Mutations at the interface between a minibinder and a DUF1566 protein

An arginine on a loop of the target, a DUF1566 domain-containing protein from Gammaproteobacteria, stands out at this site. It faces a cluster of aspartates on a helical 93-residue minibinder, beside a stretch of aromatic target side chains. Structures and binding changes are computed rather than measured, reflecting how a prediction model builds and rates each interface.

Target sequence: MPISIIRPRHLLGLVFISLGLAGCDFYATAPSCLDYFEPGDRSGFITDDNGLAKQTATDTLWYRCAAGQRFSGARCQGDPTKLDWDGAMAYAQEFAEKSGKAWRIANNEEMQSIQQSACQSPSVNPNVFKGIEVNNYWTSSETWSHDSLRCSTYLFQGTMYCRQARNTELPFLLVLDRKG

Starting binder: GYPYLDELAATLRRHGGPLTLEAARRIFFSMANRHHSPGVEKLKRQFDEEIRLLREDGFNNSDEDQADLYPLLHQMAHALDQVVAEDERRRRQ

Predicted starting complex, target first:
């Protein structure tokens, strides 16, 4: 049959694109992550009130807001900055320079590591990453087959998509390298 | 909810055959063409730019290539739901 499962791009734990079978392929029926997590449940992360979250499995430091938002009052204030890929990379470089800290855009592996398998829309822990808009989010990964395409993560279900038009204006998440 | 995501799911179940670029465009535009706002027109241009780039990237009828169309359609239908909802809120202000 012409419809098949695409396992390399959908990562594990998904019955996505079991397109020969009704009911499980395109729409996961998982609840919203906004409803899934008990208040205060920050499983897998240690957070602070300055907008940082440390991922306990990897010690990766995350900004808890989309780039361009300000963490204040336990919430992410303002609108996320949406830039094309080149603009997003330049934004992160400028952010690092102004702060004196080694900020950068998260790569594919890092973005995948924060995705939730039991909930969606957005597919991240909302007690850690505050007010996240469901959208495609740029990654910094260089695994692309065409110069005008780059990788993003779609935070409805955490789908990695490496055929994203490079000139699309998208939000992005920032990580901090402690050694920088 | 997400009425256009729900419609997309139903449409894909009825489609049954290979999901070509032309079919994916037809499916998205059948929903988007019901609206006439700058936000929706931007989404239509964004979709066509993605299709153009897929063709330049050598998109063919392989199962792997066709599977890329599902996340593209999903994200665009969800964006359509958001833009239409935002347009409706702005009319009330």
């Amino acid at each position: 049959m012409p419809i098949s499962i695409i396992r390399p791009r959908h990562l594990l734990g998904l019955v996505f694109i079991s397109l020969g079978l009704a009911g499980c392929d395109f729409y996961a029926t998982a609840p919203s992550c906004l409803d899934y997590f008990e208040p205060g449940d920050r499983s897998g992360f240690i957070t602070d009130d300055n907008g940082l979250a440390k991922q306990t499995a990897t010690d990766t430091l995350w900004y808890r807001c989309a780039a361009g938002q300000r963490f204040s009052g336990a919430r992410c204030q303002g609108d996320p900055t949406k830039l094309d890929w080149d603009g997003a990379m330049a934004y992160a470089q400028e952010f690092a320079e102004k702060s004196g800290k080694a900020w950068r855009i998260a790569n594919n592996e890092e973005m995948q590591s924060i995705q939730q398998s039991a909930c969606q829309s957005p597919s991240v822990n909302p007690n850690v990453f505050k007010g996240i808009e469901v959208n495609n989010y740029w990654t910094s990964s260089e695994t692309w087959s065409h110069d005008s395409l780059r990788c993003s993560t779609y935070l409805f279900q955490g789908t990695m998509y490496c055929r994203q038009a490079r000139n699309t204006e998208l939000p992005f998440l920032l990580v901090l390298d402690r050694k920088g | 909810g997400y009425p256009y995501l729900d419609e997309l799911a139903a449409t894909l179940r009825r489609h049954g055959g290979p999901l070509t670029l032309e079919a994916a465009r037809r499916i998205f535009f059948s929903m988007a063409n019901r609206h006439h706002s700058p936000g929706v027109e931007k989404l239509k241009r964004q979709f066509d730019e993605e299709i153009r780039l897929l063709r330049e990237d050598g998109f063919n009828n392989s199962d792997e290539d066709q599977a890329d169309l599902y996340p593209l359609l999903h994200q665009m239908a969800h964006a359509l739901d958001q833009v239409v909802a935002e347009d409706e809120r702005r009319r009330r202000q």

The arginine, target Arg163, forms salt bridges with binder Asp57, Asp65 and Asp68. All mutations are in the binder, and each variant is compared with the template, the best design so far.

Mutating Leu53 to Phe in helix 3 is predicted to diminish binding. The ring meets target Ser148, Leu149 and Ala165, just as leucine does, and some contacts appear elsewhere. The contacts do not explain the loss, though a rigid ring may fit this loop surface less well.

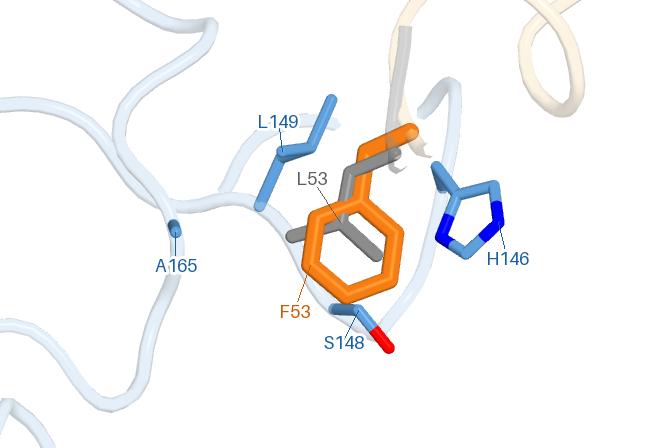
Leu53 to Phe, with the old side chain in gray, the new in orange, and target His146, Ser148, Leu149 and Ala165 in blue. Dashes in these pictures mark polar contacts in a single prediction; only those that persist from model to model count as bonds in the text.

His78 to Phe, in helix 4, comes out ahead in the prediction. Histidine touches only target Val134, whereas phenylalanine also reaches Phe156, and this nonpolar patch probably prefers the less polar ring. Binder Tyr2 also meets Phe156, while binder His74 leaves target Tyr27. This variant becomes the template.

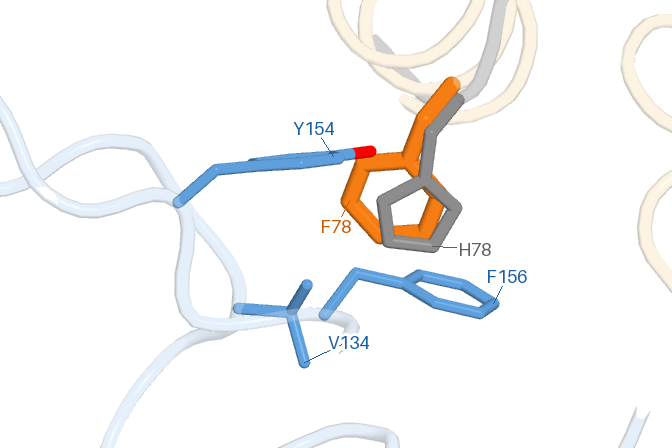
His78 to Phe, with target Val134, Tyr154 and Phe156.

With Tyr70 to Ala in helix 4, predicted binding diminishes. Alanine still touches target Phe26, but neighboring binder Pro71 loses target Tyr161, and binder Asp57 sits less snugly against target Ser145. So small a side chain may support the helix less well.

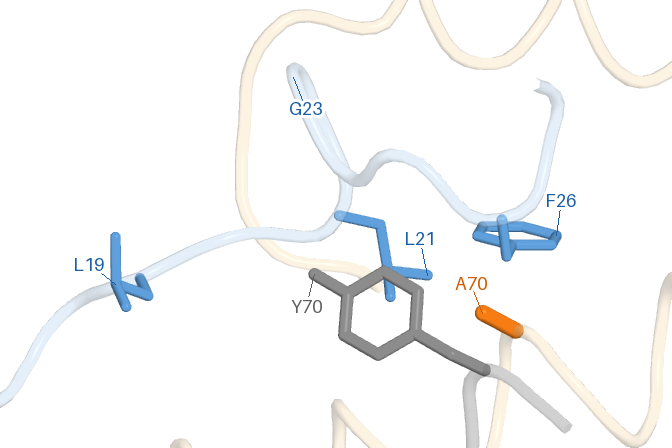
Tyr70 to Ala, with target Leu19, Leu21 and Phe26.

Leu5 to Val, in helix 1, leaves the prediction about level and is not kept. The shorter side chain gives up leucine's contact with target Phe156, a loss perhaps offset as binder His74 regains target Tyr27.

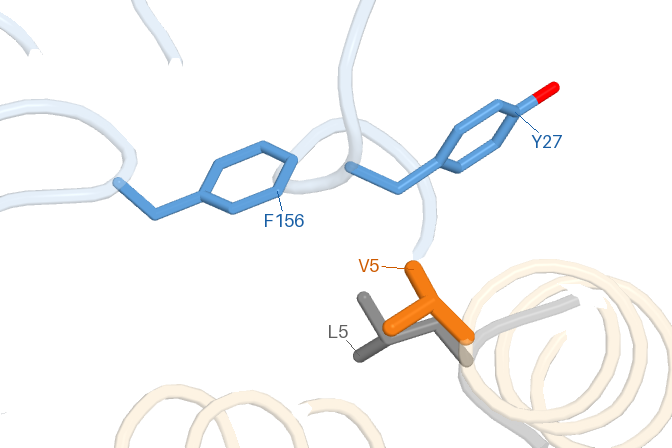
Leu5 to Val, with target Tyr27 and Phe156.

Changing Gln75 to Asn in helix 4 puts the variant far behind in the prediction. The amide still hydrogen-bonds to target Asn136, but the side chain no longer lies against Asn136 and Tyr154. Reach across these target strands seems to matter, and the hydrogen bond alone appears insufficient.

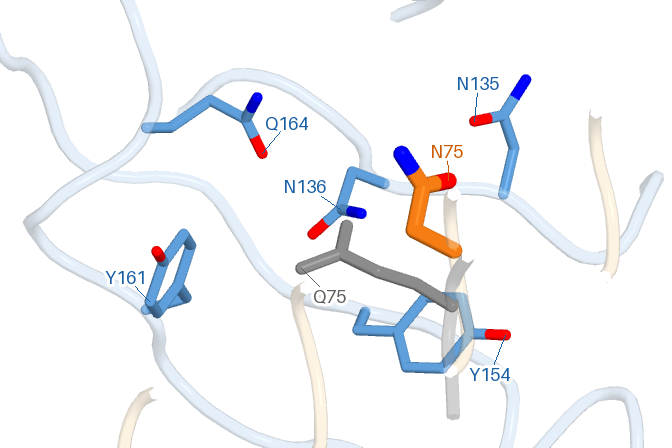
Gln75 to Asn, with target Asn136, Tyr154 and Tyr161.

Leu5 to Ser is predicted to diminish binding sharply. Leucine rests on target Phe156, but with serine the model cannot place the binder reliably, so new contacts cannot be read. Since valine is tolerated, nonpolar character may be what counts here, possibly for the binder's own fold.

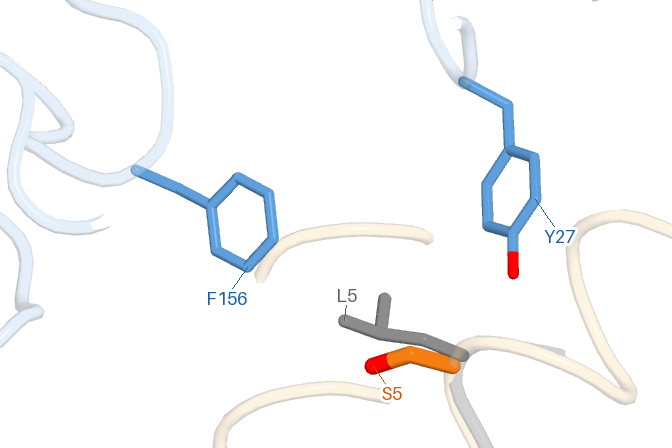
Leu5 to Ser, laid onto the earlier design's pose, with target Tyr27 and Phe156.

The Leu53 to Val variant comes out far behind in the prediction. Valine keeps target Ala165 but loses Ser148 and Leu149. Binder Lys42 also loses its salt bridge to target Glu169, and binder Glu50 its packing against target Gln164 and Ala165, suggesting that helix 3 loosens in this template.

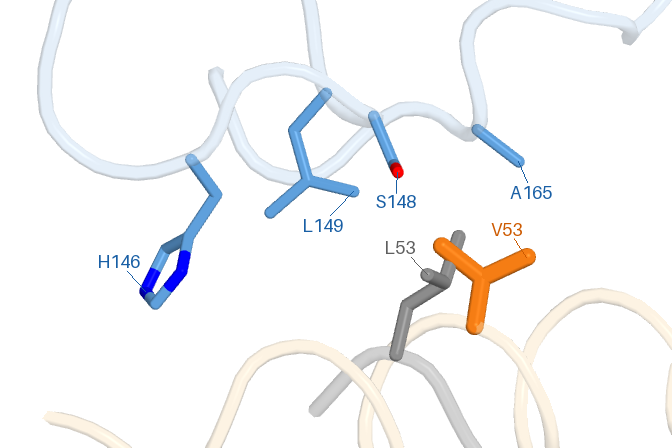
Leu53 to Val, with target Ser148, Leu149 and Ala165.

Together, Arg13 to Glu in helix 1 and Glu56 to Tyr and Asp57 to Asn in helix 3 greatly diminish predicted binding. Position 13 loses a glancing contact with target Tyr27, and position 56 its hydrogen bond to target His146. Asn57 hydrogen-bonds to target His146 and Ser148 instead of Ser145 and, being neutral, forfeits the salt bridge to Arg163. The binder shifts and sheds further helix 3 contacts. The lost charge pair is a plausible cause, but no mutation is isolated.

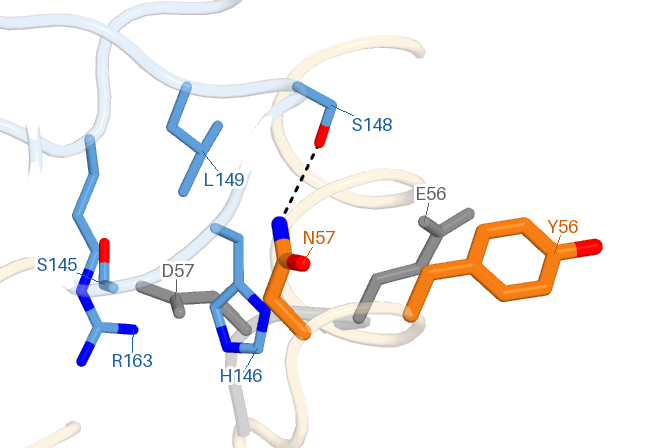
Asp57 to Asn and Glu56 to Tyr, with target Ser145, His146, Ser148 and Arg163.

Combining Glu50 to Gln in helix 3 with Gln75 to Met and Met76 to Phe in helix 4 is predicted to boost binding. Gln50 trades a hydrogen bond to target Tyr161 for one to the backbone of Arg163, keeping that to the backbone of Ala165. Met75 gives up the hydrogen bond to target Asn136 but still lies against it and Tyr154, and adds Tyr161, as suits a flexible nonpolar chain among rings. Position 76 makes no lasting target contact before or after. The credit cannot be divided, and all three mutations enter the template.

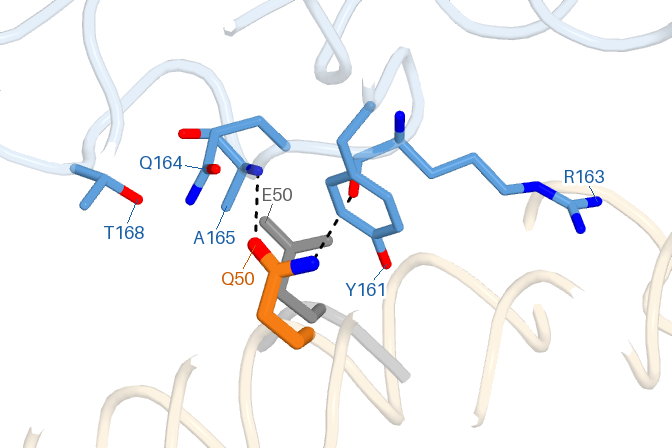
Glu50 to Gln, with target Tyr161, Arg163, Gln164 and Ala165.

Glu49 to Gln, in helix 3, makes little difference to the prediction. Glutamate only grazes target Ala165 and Asn167, while glutamine hydrogen-bonds to Asn167 as the binder shifts. That bond may be worth little more than one to water, and the template stands.

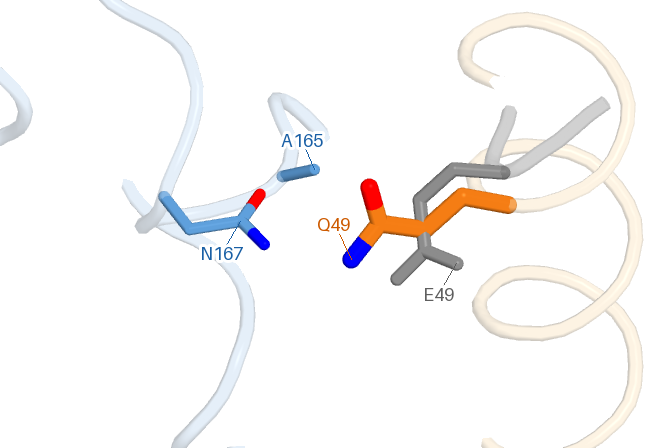
Glu49 to Gln, with target Ala165 and Asn167.

On the current template, Leu53 to Val comes out about even in the prediction and is not adopted. Valine loses target Leu149 but now holds Ser148 as well as Ala165, and binder Asp57 replaces Glu56 in hydrogen-bonding to target His146. The contrast with the earlier result suggests that the cost of shortening this side chain depends on the surrounding sequence.

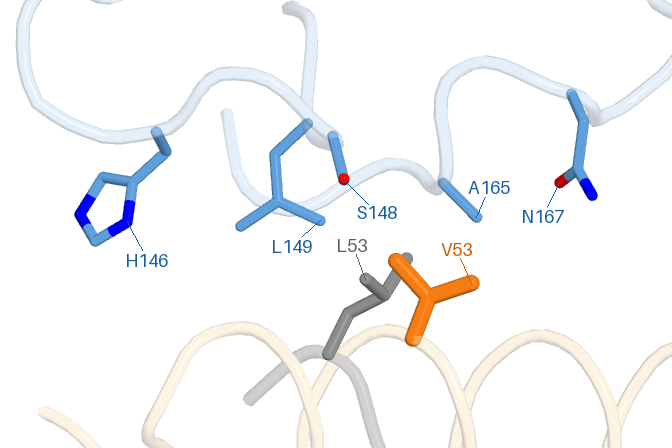
Leu53 to Val, with target Ser148, Leu149, Ala165 and Asn167.

Predicted binding is essentially unchanged by Ala67 to Val in helix 4. Although larger, valine does not maintain alanine's contact with target Ile17, which may therefore contribute little. Alanine stays.

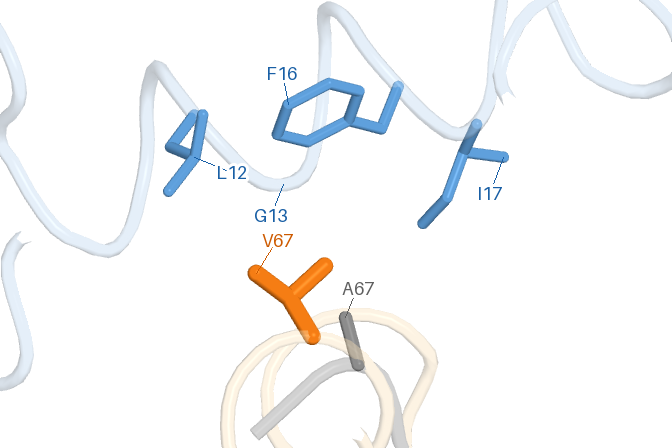
Ala67 to Val, with target Leu12, Phe16 and Ile17.

Tyr70 to Ile draws level with the template in the prediction and is not carried forward. Both side chains touch target Phe26. Read alongside the alanine variant, this suggests that the position needs some bulk but not necessarily a ring.

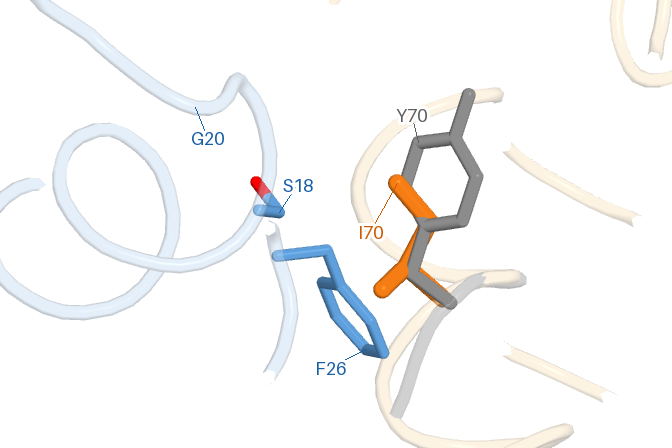
Tyr70 to Ile, with target Ser18, Gly20 and Phe26.

Mutating Asp63 to Asn in helix 4 has no clear effect on predicted binding. Aspartate only brushes target Ile17, and asparagine finds no regular partner, so this charge seems peripheral. The template is retained.

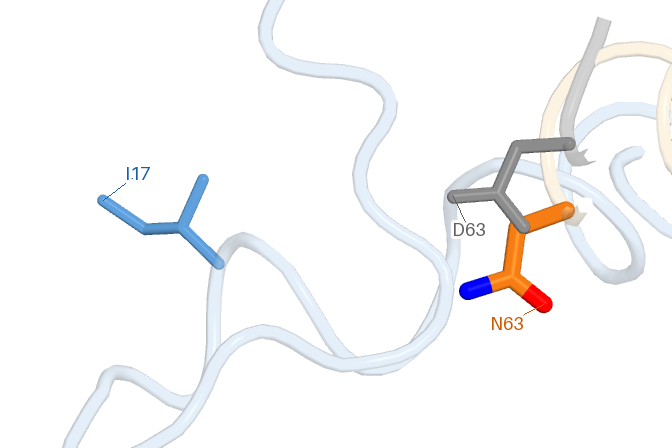
Asp63 to Asn, with target Ile17.

Leu54 to Phe, in helix 3, is predicted neither to boost nor to diminish binding appreciably. Either side chain leans on target Arg163. Binder Gln50 gains a hydrogen bond to target Tyr161 while binder Leu53 loses target Ser148, changes that may cancel. Leucine remains.

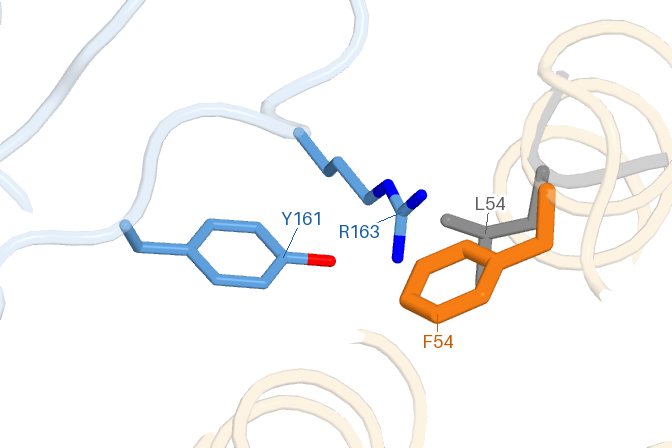
Leu54 to Phe, with target Tyr161 and Arg163.

Pro71 to Leu, in helix 4, comes out ahead in the prediction and is kept. In the template, proline touches only target Tyr161, whereas leucine spans Tyr154, Thr159 and Tyr161. Binder Tyr2 and Leu5 also gain target Tyr27. Leucine probably covers the strand surface more fully, and it restores a backbone NH that may steady the helix.

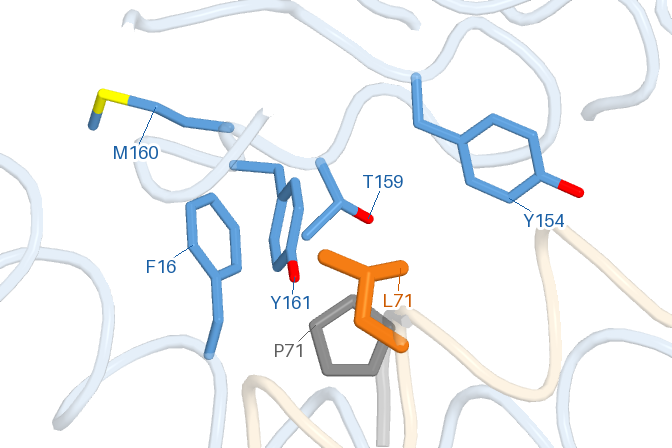
Pro71 to Leu, with target Tyr154, Thr159 and Tyr161.

The best design carries Glu50 to Gln, Pro71 to Leu, Gln75 to Met, Met76 to Phe and His78 to Phe. It comes out far ahead of the starting binder in the prediction, with a confidently modelled interface.

Final binder: GYPYLDELAATLRRHGGPLTLEAARRIFFSMANRHHSPGVEKLKRQFDEQIRLLREDGFNNSDEDQADLYLLLHMFAFALDQVVAEDERRRRQ

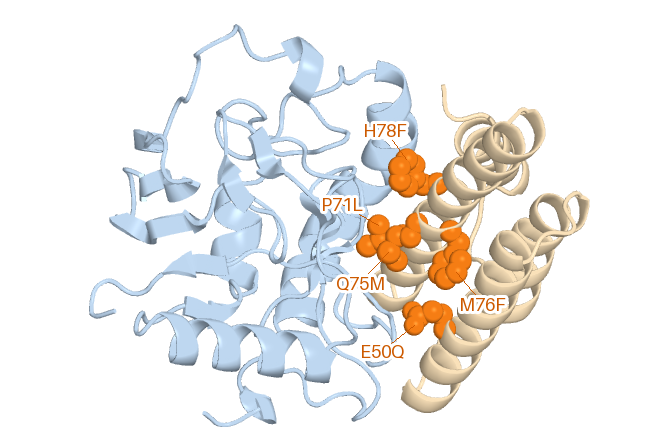
The final complex, with the target in pale blue, the binder in pale orange and side chains that differ from the start as orange spheres.

For this target, the predictions favor sizeable nonpolar side chains along binder helix 4: Leu71 and Met75 over target Tyr154 and Tyr161, and Phe78 against target Val134 and Phe156. The favored design keeps binder Asp57, Asp65 and Asp68 around target Arg163, Glu56 at target His146, and Gln50 bonded to the target's loop backbone, although none of these, nor Met75, is tested alone. Binder position 5 does best when nonpolar, position 70 with some bulk, and position 53 most dependably as leucine. The predictions argue against serine at 5, phenylalanine at 53, alanine at 70 and the short asparagine at 75, and more tentatively against removing the charge at 57.